Substitutions in a nanobody against a bacterial carrier domain-containing protein

Target sequence: MSNSADRLRQAADSEDEIEHVILGHIKADFVADAACELHPETSLEGVVDSTAIMELVVWIEGVFGFTVELDDITPDNFGSVRQLARWIARNTNRKGC

Starting nanobody, numbered sequentially along the chain: QVQLQESGGGLVQPGGSLRLSCAASGSGFSIAPAGWYRQDPGKGRELVALIPSPRRIEYAGSVKGRFTISRDNAKNTVYLEMSSLKPEDTAVYYCNAKVFPKLFTREEFWGQGTQVTVSS

The predicted pose of the binder on its target:
């Protein structure tokens, strides 16, 4: 019982930490002019453009240590900072091979 | 929109070397996934070398160790340095790029091709 609850809590904590790191990076490097409008649930489609997306991918791969495929860049995974953080957490905790 | 132009092809003897260039015009190319393909008469295009992301490079097994793909973002140009060329490398070589007009949209562009002929 408690081990399962603890695992769920730890996963949520990891997602929150990832979310904070991503939010800070995007605000600093991609959206300085609009940083006051960026929240975890804000759509990234108006924030990350064609020149920024691959730079963001490189940063993710370097910081979080896994490979991002083109097919991973989807609305479910990259739609917001919150969604991106959840996706990254799944890939750092569960992705094998 | 992106337009791709290949150059550097030609006739070369076996064992020789060539450097192909793919110059791009348009926005978004400098970090776009890009690569080289080749096509024999009567066959489809086959992958030669690919930069699928800024830090990754992939080669077809038949060219690994002999060909080197690289990118110069300042010149918006992708290169294929070919060495130890063999008659079976004879083909039309095409540059390919994928760009992101929007975050979740892909567009694919091809050059018009450059002929490489390896013959004694």
């Amino acid at each position: 019982m408690s081990n399962s609850a603890d695992r769920l809590r730890q996963a949520a904590d990891s997602e929150d930490e990832i979310e904070h790191v991503i939010l800070g990076h995007i605000k600093a490097d991609f959206v300085a002019d609009a940083a006051c409008e960026l929240h975890p649930e804000t759509s990234l489609e108006g924030v990350v453009d064609s020149t920024a997306i691959m730079e963001l991918v490189v940063w993710i791969e370097g910081v979080f240590g896994f490979t991002v495929e083109l097919d991973d860049i989807t609305p479910d995974n990259f739609g917001s900072v919150r969604q991106l953080a959840r996706w990254i957490a799944r890939n750092t905790n569960r992705k094998g091979c | 929109q992106v337009q791709l132009q290949e150059s550097g092809g030609g006739l070369v003897q076996p064992g020789g070397s060539l450097r192909l260039s793919c110059a791009a015009s348009g926005s978004g190319f400098s970090i776009a996934p890009a690569g080289w393909y080749r096509q024999d008469p009567g066959k489809g295009r086959e992958l030669v070398a690919l930069i699928p992301s800024p830090r990754r490079i992939e080669y077809a097994g038949s060219v690994k160790g002999r060909f080197t793909i690289s990118r110069d973002n300042a010149k918006n140009t992708v290169y294929l340095e070919m060495s130890s060329l063999k008659p079976e490398d004879t083909a039309v070589y095409y540059c390919n790029a994928k760009v992101f007009p929007k975050l979740f949209t892909r567009e694919e562009f091809w050059g018009q091709g450059t002929q490489v002929t390896v013959s004694s």

All structures and binding effects here are computed predictions that experiments would have to confirm.

1. Problem: Nanobody Ile31 touches target Thr51 and Met54, while Phe104 rests against target Glu45, Ile73, Thr74, Pro75 and Phe78. What does I31Y+F104K do? Solution: Predicted affinity is much lower, with no reliable binding pose. Lysine probably suits this largely nonpolar patch poorly, though Tyr31 may contribute. The starting design remains the parent sequence, which changes only when a variant improves on it.

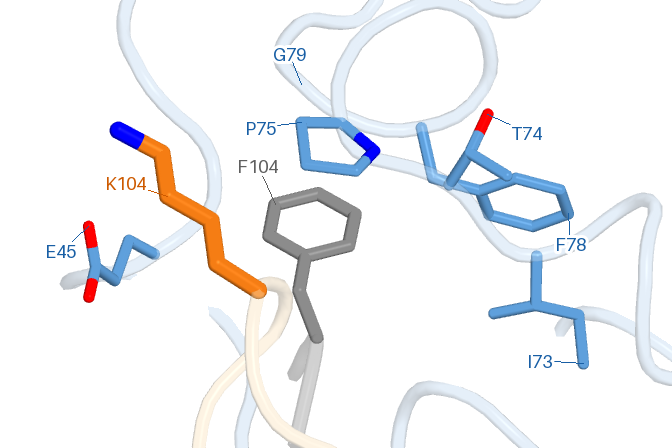
F104K beside target Glu45, Ile73, Thr74, Pro75, Phe78 and Gly79, with the old side chain gray, the new orange and the target blue. Dashes in these pictures mark polar contacts in a single prediction; only those that persist from model to model count as bonds in the text.

2. Problem: Nanobody Pro33 contacts target Leu70, and Arg55 contacts target Val58. How does P33Y+R55W compare? Solution: Predicted affinity is essentially unchanged. Both rings keep those contacts, and Trp55 also touches and hydrogen-bonds to target Glu61, without evident benefit.

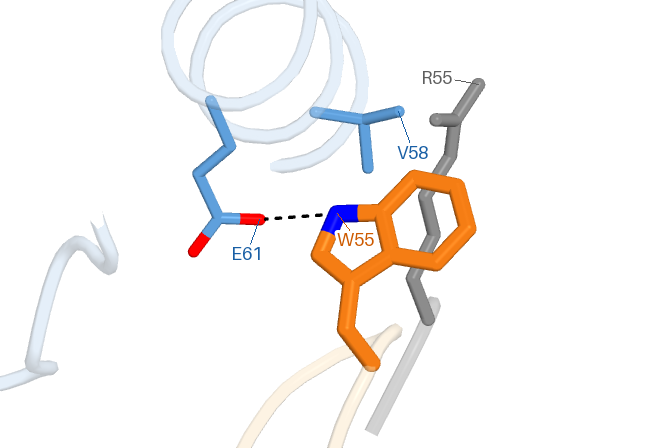
R55W with target Val58 and Glu61.

3. Problem: Nanobody Gly28 grazes target Thr51, and Leu103 lies against target Leu44, Glu45 and Ile53. What follows from G28H+L103N? Solution: The pair is predicted to destabilize the complex severely, leaving its geometry uncertain. Polar asparagine may be a poor substitute for leucine here, but His28 is not tested alone.

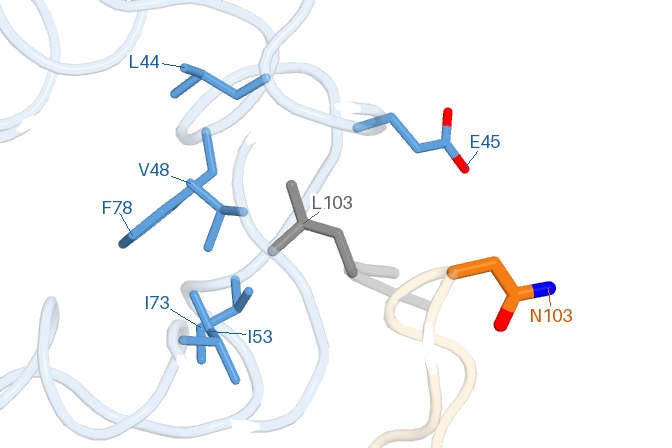
L103N overlaid on the parent's pose, near target Leu44, Val48, Ile53 and Phe78.

4. Problem: P33F+R55Y+F104E alters the nanobody's contacts with target Leu70, Val58 and the Ile73–Phe78 patch, respectively. How does it fare? Solution: Predicted affinity falls sharply, and no dependable pose emerges. Since variant 2 tolerates rings at 33 and 55, suspicion falls on Glu104, which would bring negative charge to a nonpolar patch bordered by target Glu45.

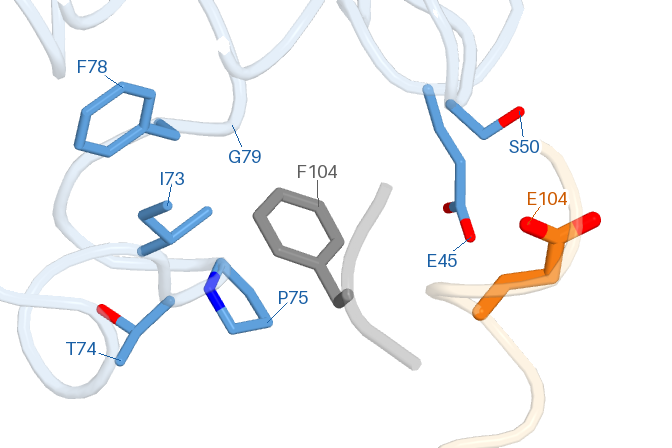
F104E overlaid on the parent's pose, near target Glu45, Ile73, Pro75 and Phe78.

5. Problem: Nanobody Pro52 and Ser53 brush target Met54, and Ser53 also skims target Glu61. Does P52K+S53T matter? Solution: Predicted affinity stays about level. Lys52 only grazes target Met54 and Glu69. Thr53 gains contact with Met54 as nanobody Pro54 loses it, perhaps an even trade.

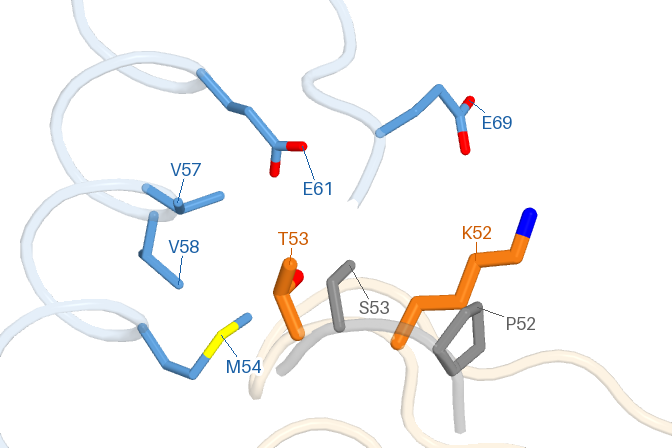
P52K+S53T with target Met54, Val57, Val58, Glu61 and Glu69.

6. Problem: Nanobody Phe100 sits among target Ser50, Ile53, Met54, Leu70 and Ile73, its backbone hydrogen-bonded to Ser50. What does S53K+F100Y+L103N do, altering this residue, the lightly engaged Ser53 and the leucine beside target Leu44? Solution: Predicted affinity is lower, and the pose is unresolved. All three substitutions add polarity near hydrophobic surface, a plausible shared cause.

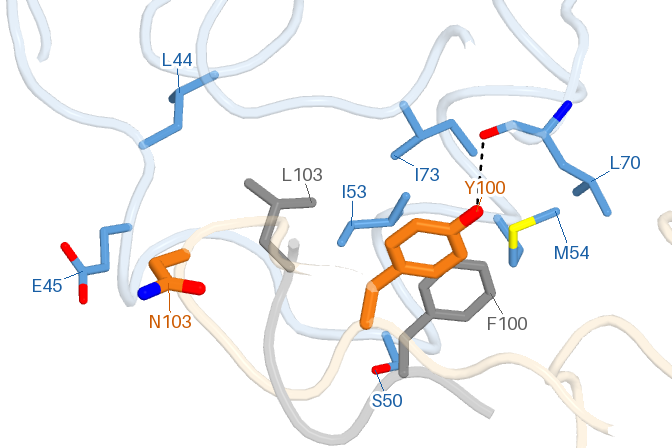
F100Y+L103N with target Leu44, Ile53, Met54, Leu70 and Ile73.

7. Problem: Nanobody Pro52 and Arg106 make only glancing contact with target Met54 and Leu70, respectively. What comes of P52L+R106F? Solution: The variant is predicted to destabilize the complex greatly, and cannot be placed reliably. Such faint original contacts do not explain the loss.

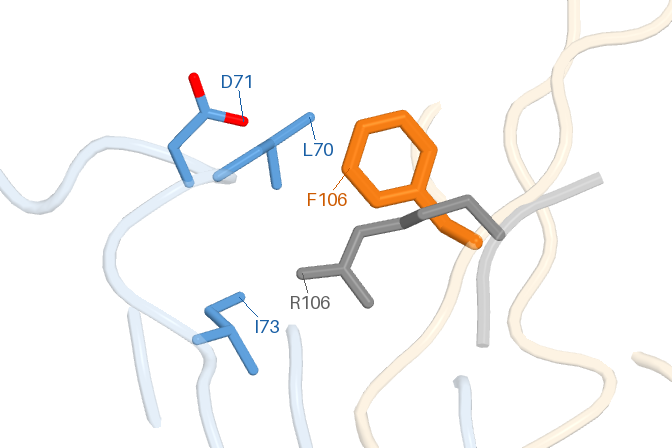
R106F with target Leu70, Asp71 and Ile73.

8. Problem: Nanobody Arg56 touches target Thr67. What happens with P52L+R56E, which also replaces the proline near target Met54? Solution: Predicted affinity is far lower, without a trustworthy pose. Target Glu61 and Glu69 could repel Glu56, although Leu52 may also be responsible.

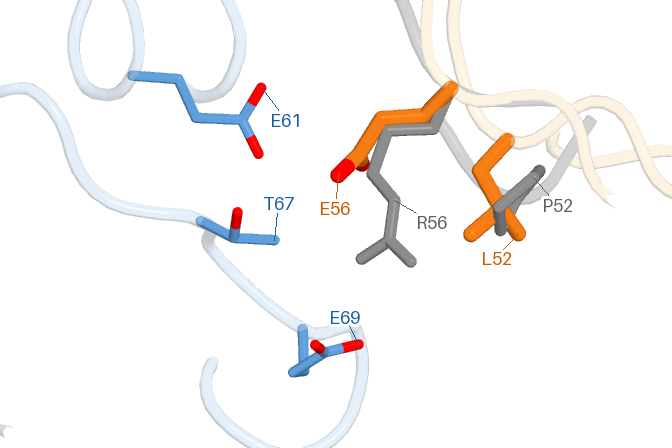
P52L+R56E overlaid on the parent's pose, near target Glu61, Thr67 and Glu69.

9. Problem: P52L+F100Y changes that same proline and adds a hydroxyl to the nanobody ring between target Ile53, Leu70 and Ile73. What is the effect? Solution: It is predicted to destabilize the complex, and the pose is uncertain. Burying a hydroxyl may be costly, but every Leu52 variant also loses ground, so the causes cannot be separated.

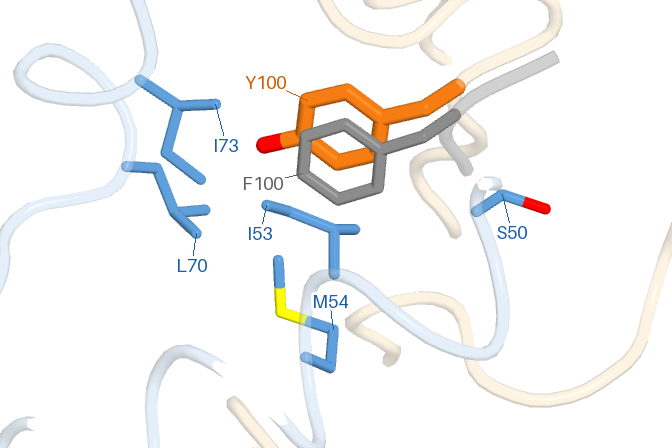
F100Y with target Ser50, Ile53, Met54, Leu70 and Ile73.

10. Problem: In the nanobody, Pro33 meets target Leu70, Phe100 occupies the patch around target Ile53, and Pro101 grazes target Ser50. How does P33H+F100L+P101I perform? Solution: Predicted affinity is higher, making this the parent sequence. Leu100 retains target Ile53, Met54 and Leu70, His33 has no lasting contact, and Ile101 still only grazes Ser50. Nanobody Ser30 and Ala32 gain target Met54 and Pro54 gains Glu61, while Arg55 loses Val58. Removing two prolines may let the loops settle differently.

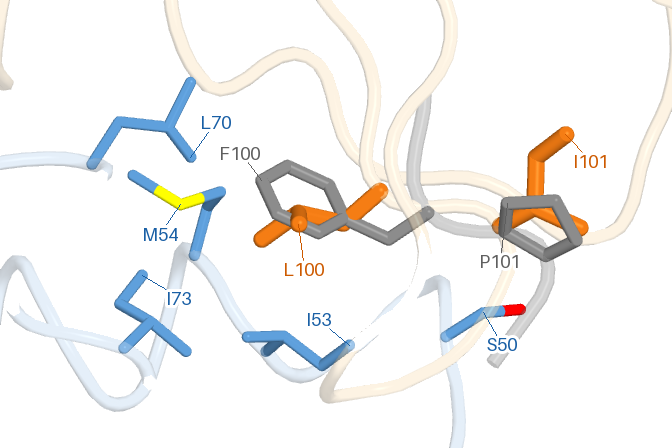
F100L+P101I with target Ser50, Ile53, Met54, Leu70 and Ile73.

11. Problem: Nanobody Ser30 hydrogen-bonds to the backbone of target Ser50 and Thr51 and touches Met54, while Leu103 still meets target Leu44, Glu45 and Ile53. What about S30I+L103F? Solution: Predicted affinity drops steeply, with no credible pose. Isoleucine lacks serine's hydroxyl, and either larger side chain might crowd its site.

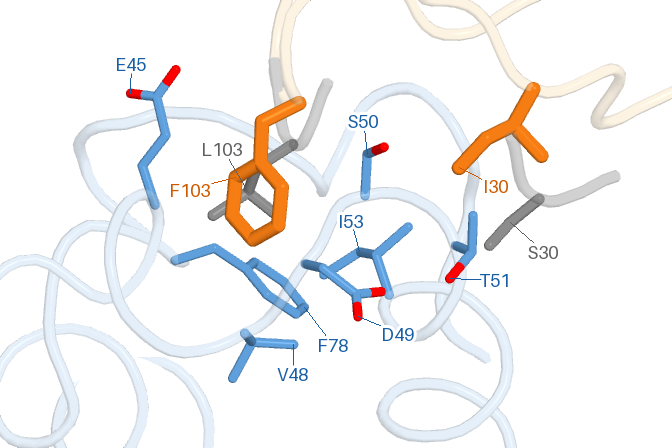
S30I+L103F with target Val48, Ser50, Thr51, Ile53 and Phe78.

12. Problem: L103V+F104Y shortens the nanobody leucine beside target Ile53 and adds a hydroxyl to the ring beside target Pro75 and Phe78. How do these conservative substitutions fare? Solution: They are predicted to destabilize the complex strongly, and no clear pose forms. This pair of positions seems to need a close fit in both shape and polarity.

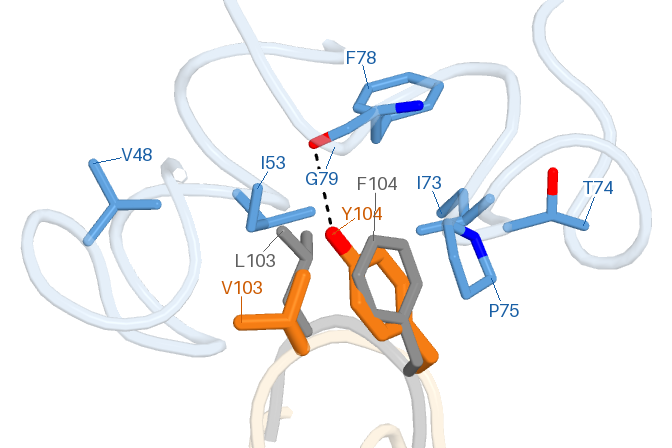
L103V+F104Y with target Val48, Ile53, Ile73, Pro75 and Phe78.

13. Problem: Nanobody Ser30 bonds to the target backbone, and Lys102 skims target Ser50 and Ile53. What does trimming both, S30A+K102G, do? Solution: Predicted affinity hardly moves. Ala30 keeps a backbone hydrogen bond to target Ser50 and touches Met54, while Gly102 grazes Ser50. Gains and losses elsewhere appear to balance, and the serine hydroxyl seems dispensable here.

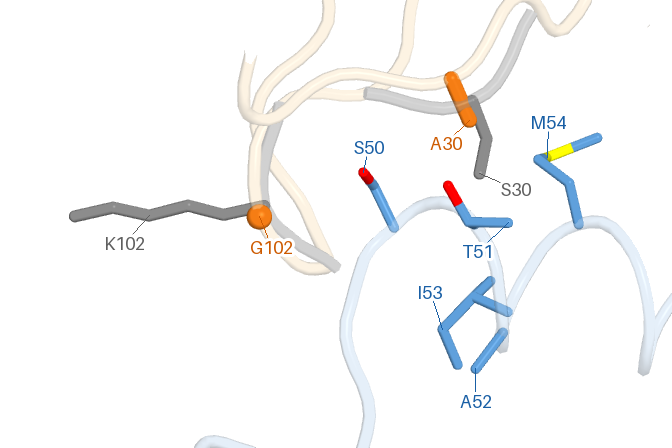
S30A+K102G with target Ser50, Thr51, Ile53 and Met54.

14. Problem: Nanobody Pro54 lies along target Met54, Val57, Val58 and Glu61. What if it too is trimmed alongside Ser30, in S30A+P54G? Solution: Predicted affinity is lower. Gly54 merely brushes Glu61, and nanobody residues 28 and 30 lose their hydrogen bonds to target Ser50. Since variant 13 tolerates Ala30, losing proline's rigid, nonpolar ring is the likelier cause.

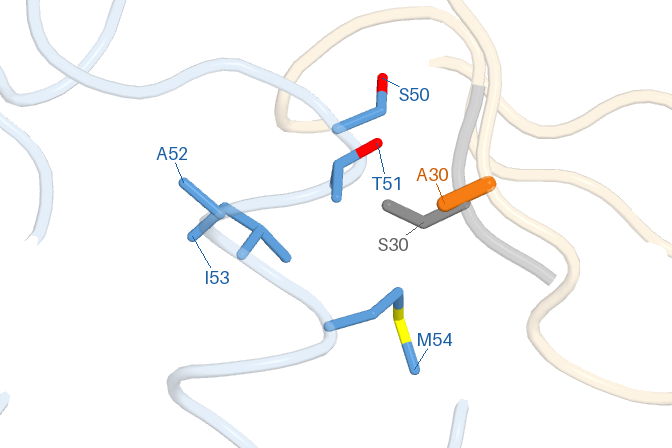
S30A with target Ser50, Thr51, Ala52, Ile53 and Met54.

15. Problem: Nanobody Phe29 grazes target Ser50 and Thr51, while Arg106 now touches target Leu70 and forms a salt bridge with Asp71. What does F29H+R106K change? Solution: It is predicted to destabilize the complex. His29 remains marginal, and Lys106 touches Leu70 and Ile73, bonding to the latter's backbone. The lost salt bridge may matter, as may nanobody Leu100 and Leu103 losing target Leu70 and Leu44, respectively.

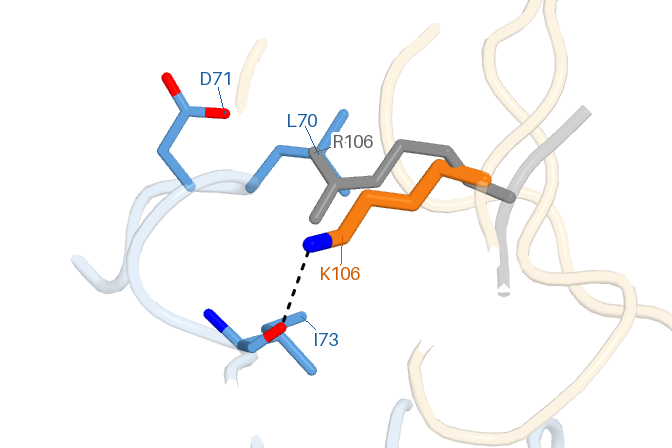
R106K with target Leu70, Asp71 and Ile73.

16. Problem: Nanobody Pro52 now has no steady partner, and Leu100 touches target Ile53, Met54 and Leu70. What results from P52K+L100F? Solution: The pair is predicted to stabilize the complex and becomes the parent sequence. Lys52 makes no stable contact, while the restored Phe100 also reaches target Ile73. The ring probably fills this patch better, though an indirect effect of Lys52 remains possible.

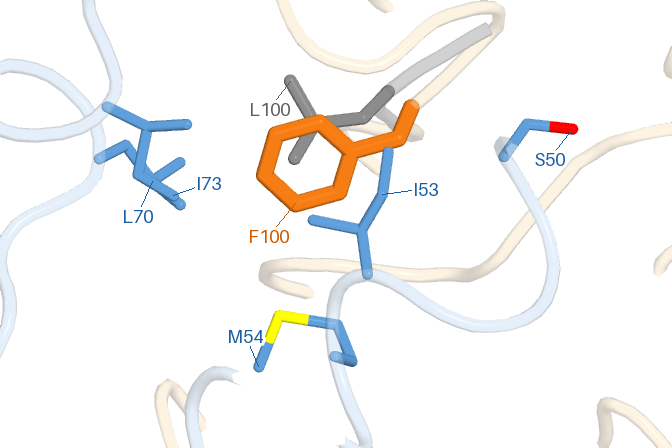
L100F with target Ser50, Ile53, Met54, Leu70 and Ile73.

17. Problem: Nanobody His33 now contacts target Leu70, and Ser53 just brushes target Glu61. How does H33T+S53L compare? Solution: Predicted affinity is higher, and both substitutions are carried forward. Thr33 only grazes Leu70, but Leu53 nestles against target Met54, Val57, Val68 and Leu70. Nanobody Arg56 also gains a hydrogen bond to the Val68 backbone. Leucine probably covers hydrophobic surface that serine leaves unused, perhaps with the smaller Thr33 making room.

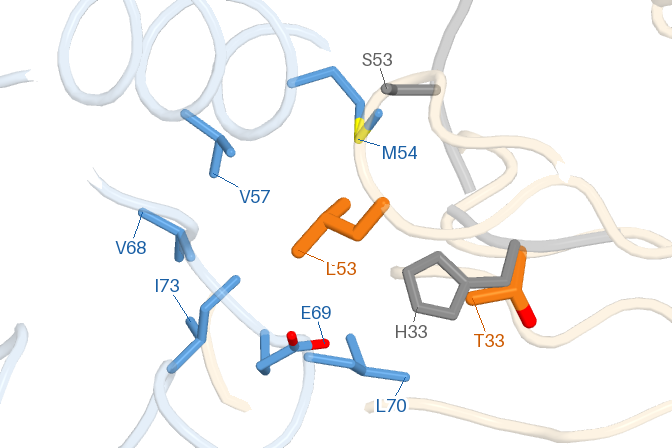
H33T+S53L, with the parent overlaid on the new pose, near target Met54, Val57, Val68 and Leu70.

18. Problem: Nanobody Ser30 bonds to the target Ser50 backbone. Arg56 forms salt bridges with target Glu61 and Glu69, touches Thr67 and bonds to the Val68 backbone. What does S30Y+R56T do? Solution: Predicted affinity is much lower. Tyr30 touches Met54 but loses the hydrogen bond, Thr56 has no steady contact, and nanobody Leu53 and Pro54 slip off target Val57. Losing the charge pairing is a likely cause, though tyrosine's bulk may contribute.

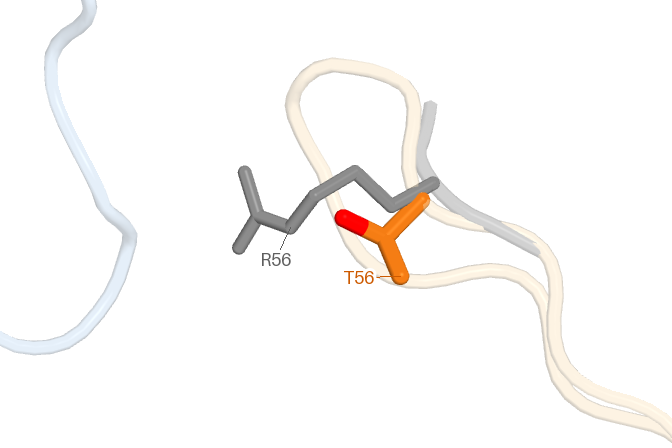
R56T, with the parent overlaid on the new pose and no target residue close enough to draw.

The best design is variant 17, which differs from the start by P33T+P52K+S53L+P101I. Its predicted affinity is far higher, and its interface is confidently modelled.

Final sequence: QVQLQESGGGLVQPGGSLRLSCAASGSGFSIATAGWYRQDPGKGRELVALIKLPRRIEYAGSVKGRFTISRDNAKNTVYLEMSSLKPEDTAVYYCNAKVFIKLFTREEFWGQGTQVTVSS

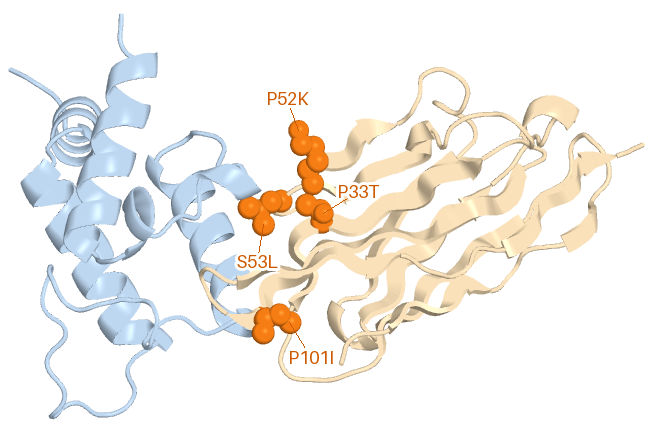
The final complex, with the target pale blue, the nanobody pale orange and side chains that differ from the start as orange spheres.

Against this target, the predictions favor a hydrophobic core with polar contacts around it. In the nanobody's CDR3, Phe100 covers target Ile53, Leu70 and Ile73, Leu103 meets Leu44, Val48 and Ile53, and Phe104 lies against Ile73, Pro75 and Phe78. In CDR2, Leu53 and Pro54 supply nonpolar contact around target Val57. At the edges, the predictions favor Arg56 between target Glu61 and Glu69, Arg106 near Leu70 and Ile73, and a small residue at 30 beside target Ser50.

They disfavor added polarity at nanobody positions 100, 103 and 104, resizing Leu103, bulk at 30, leucine at 52, glycine at 54 and losing either arginine. Because every variant combines substitutions, these preferences remain inferences.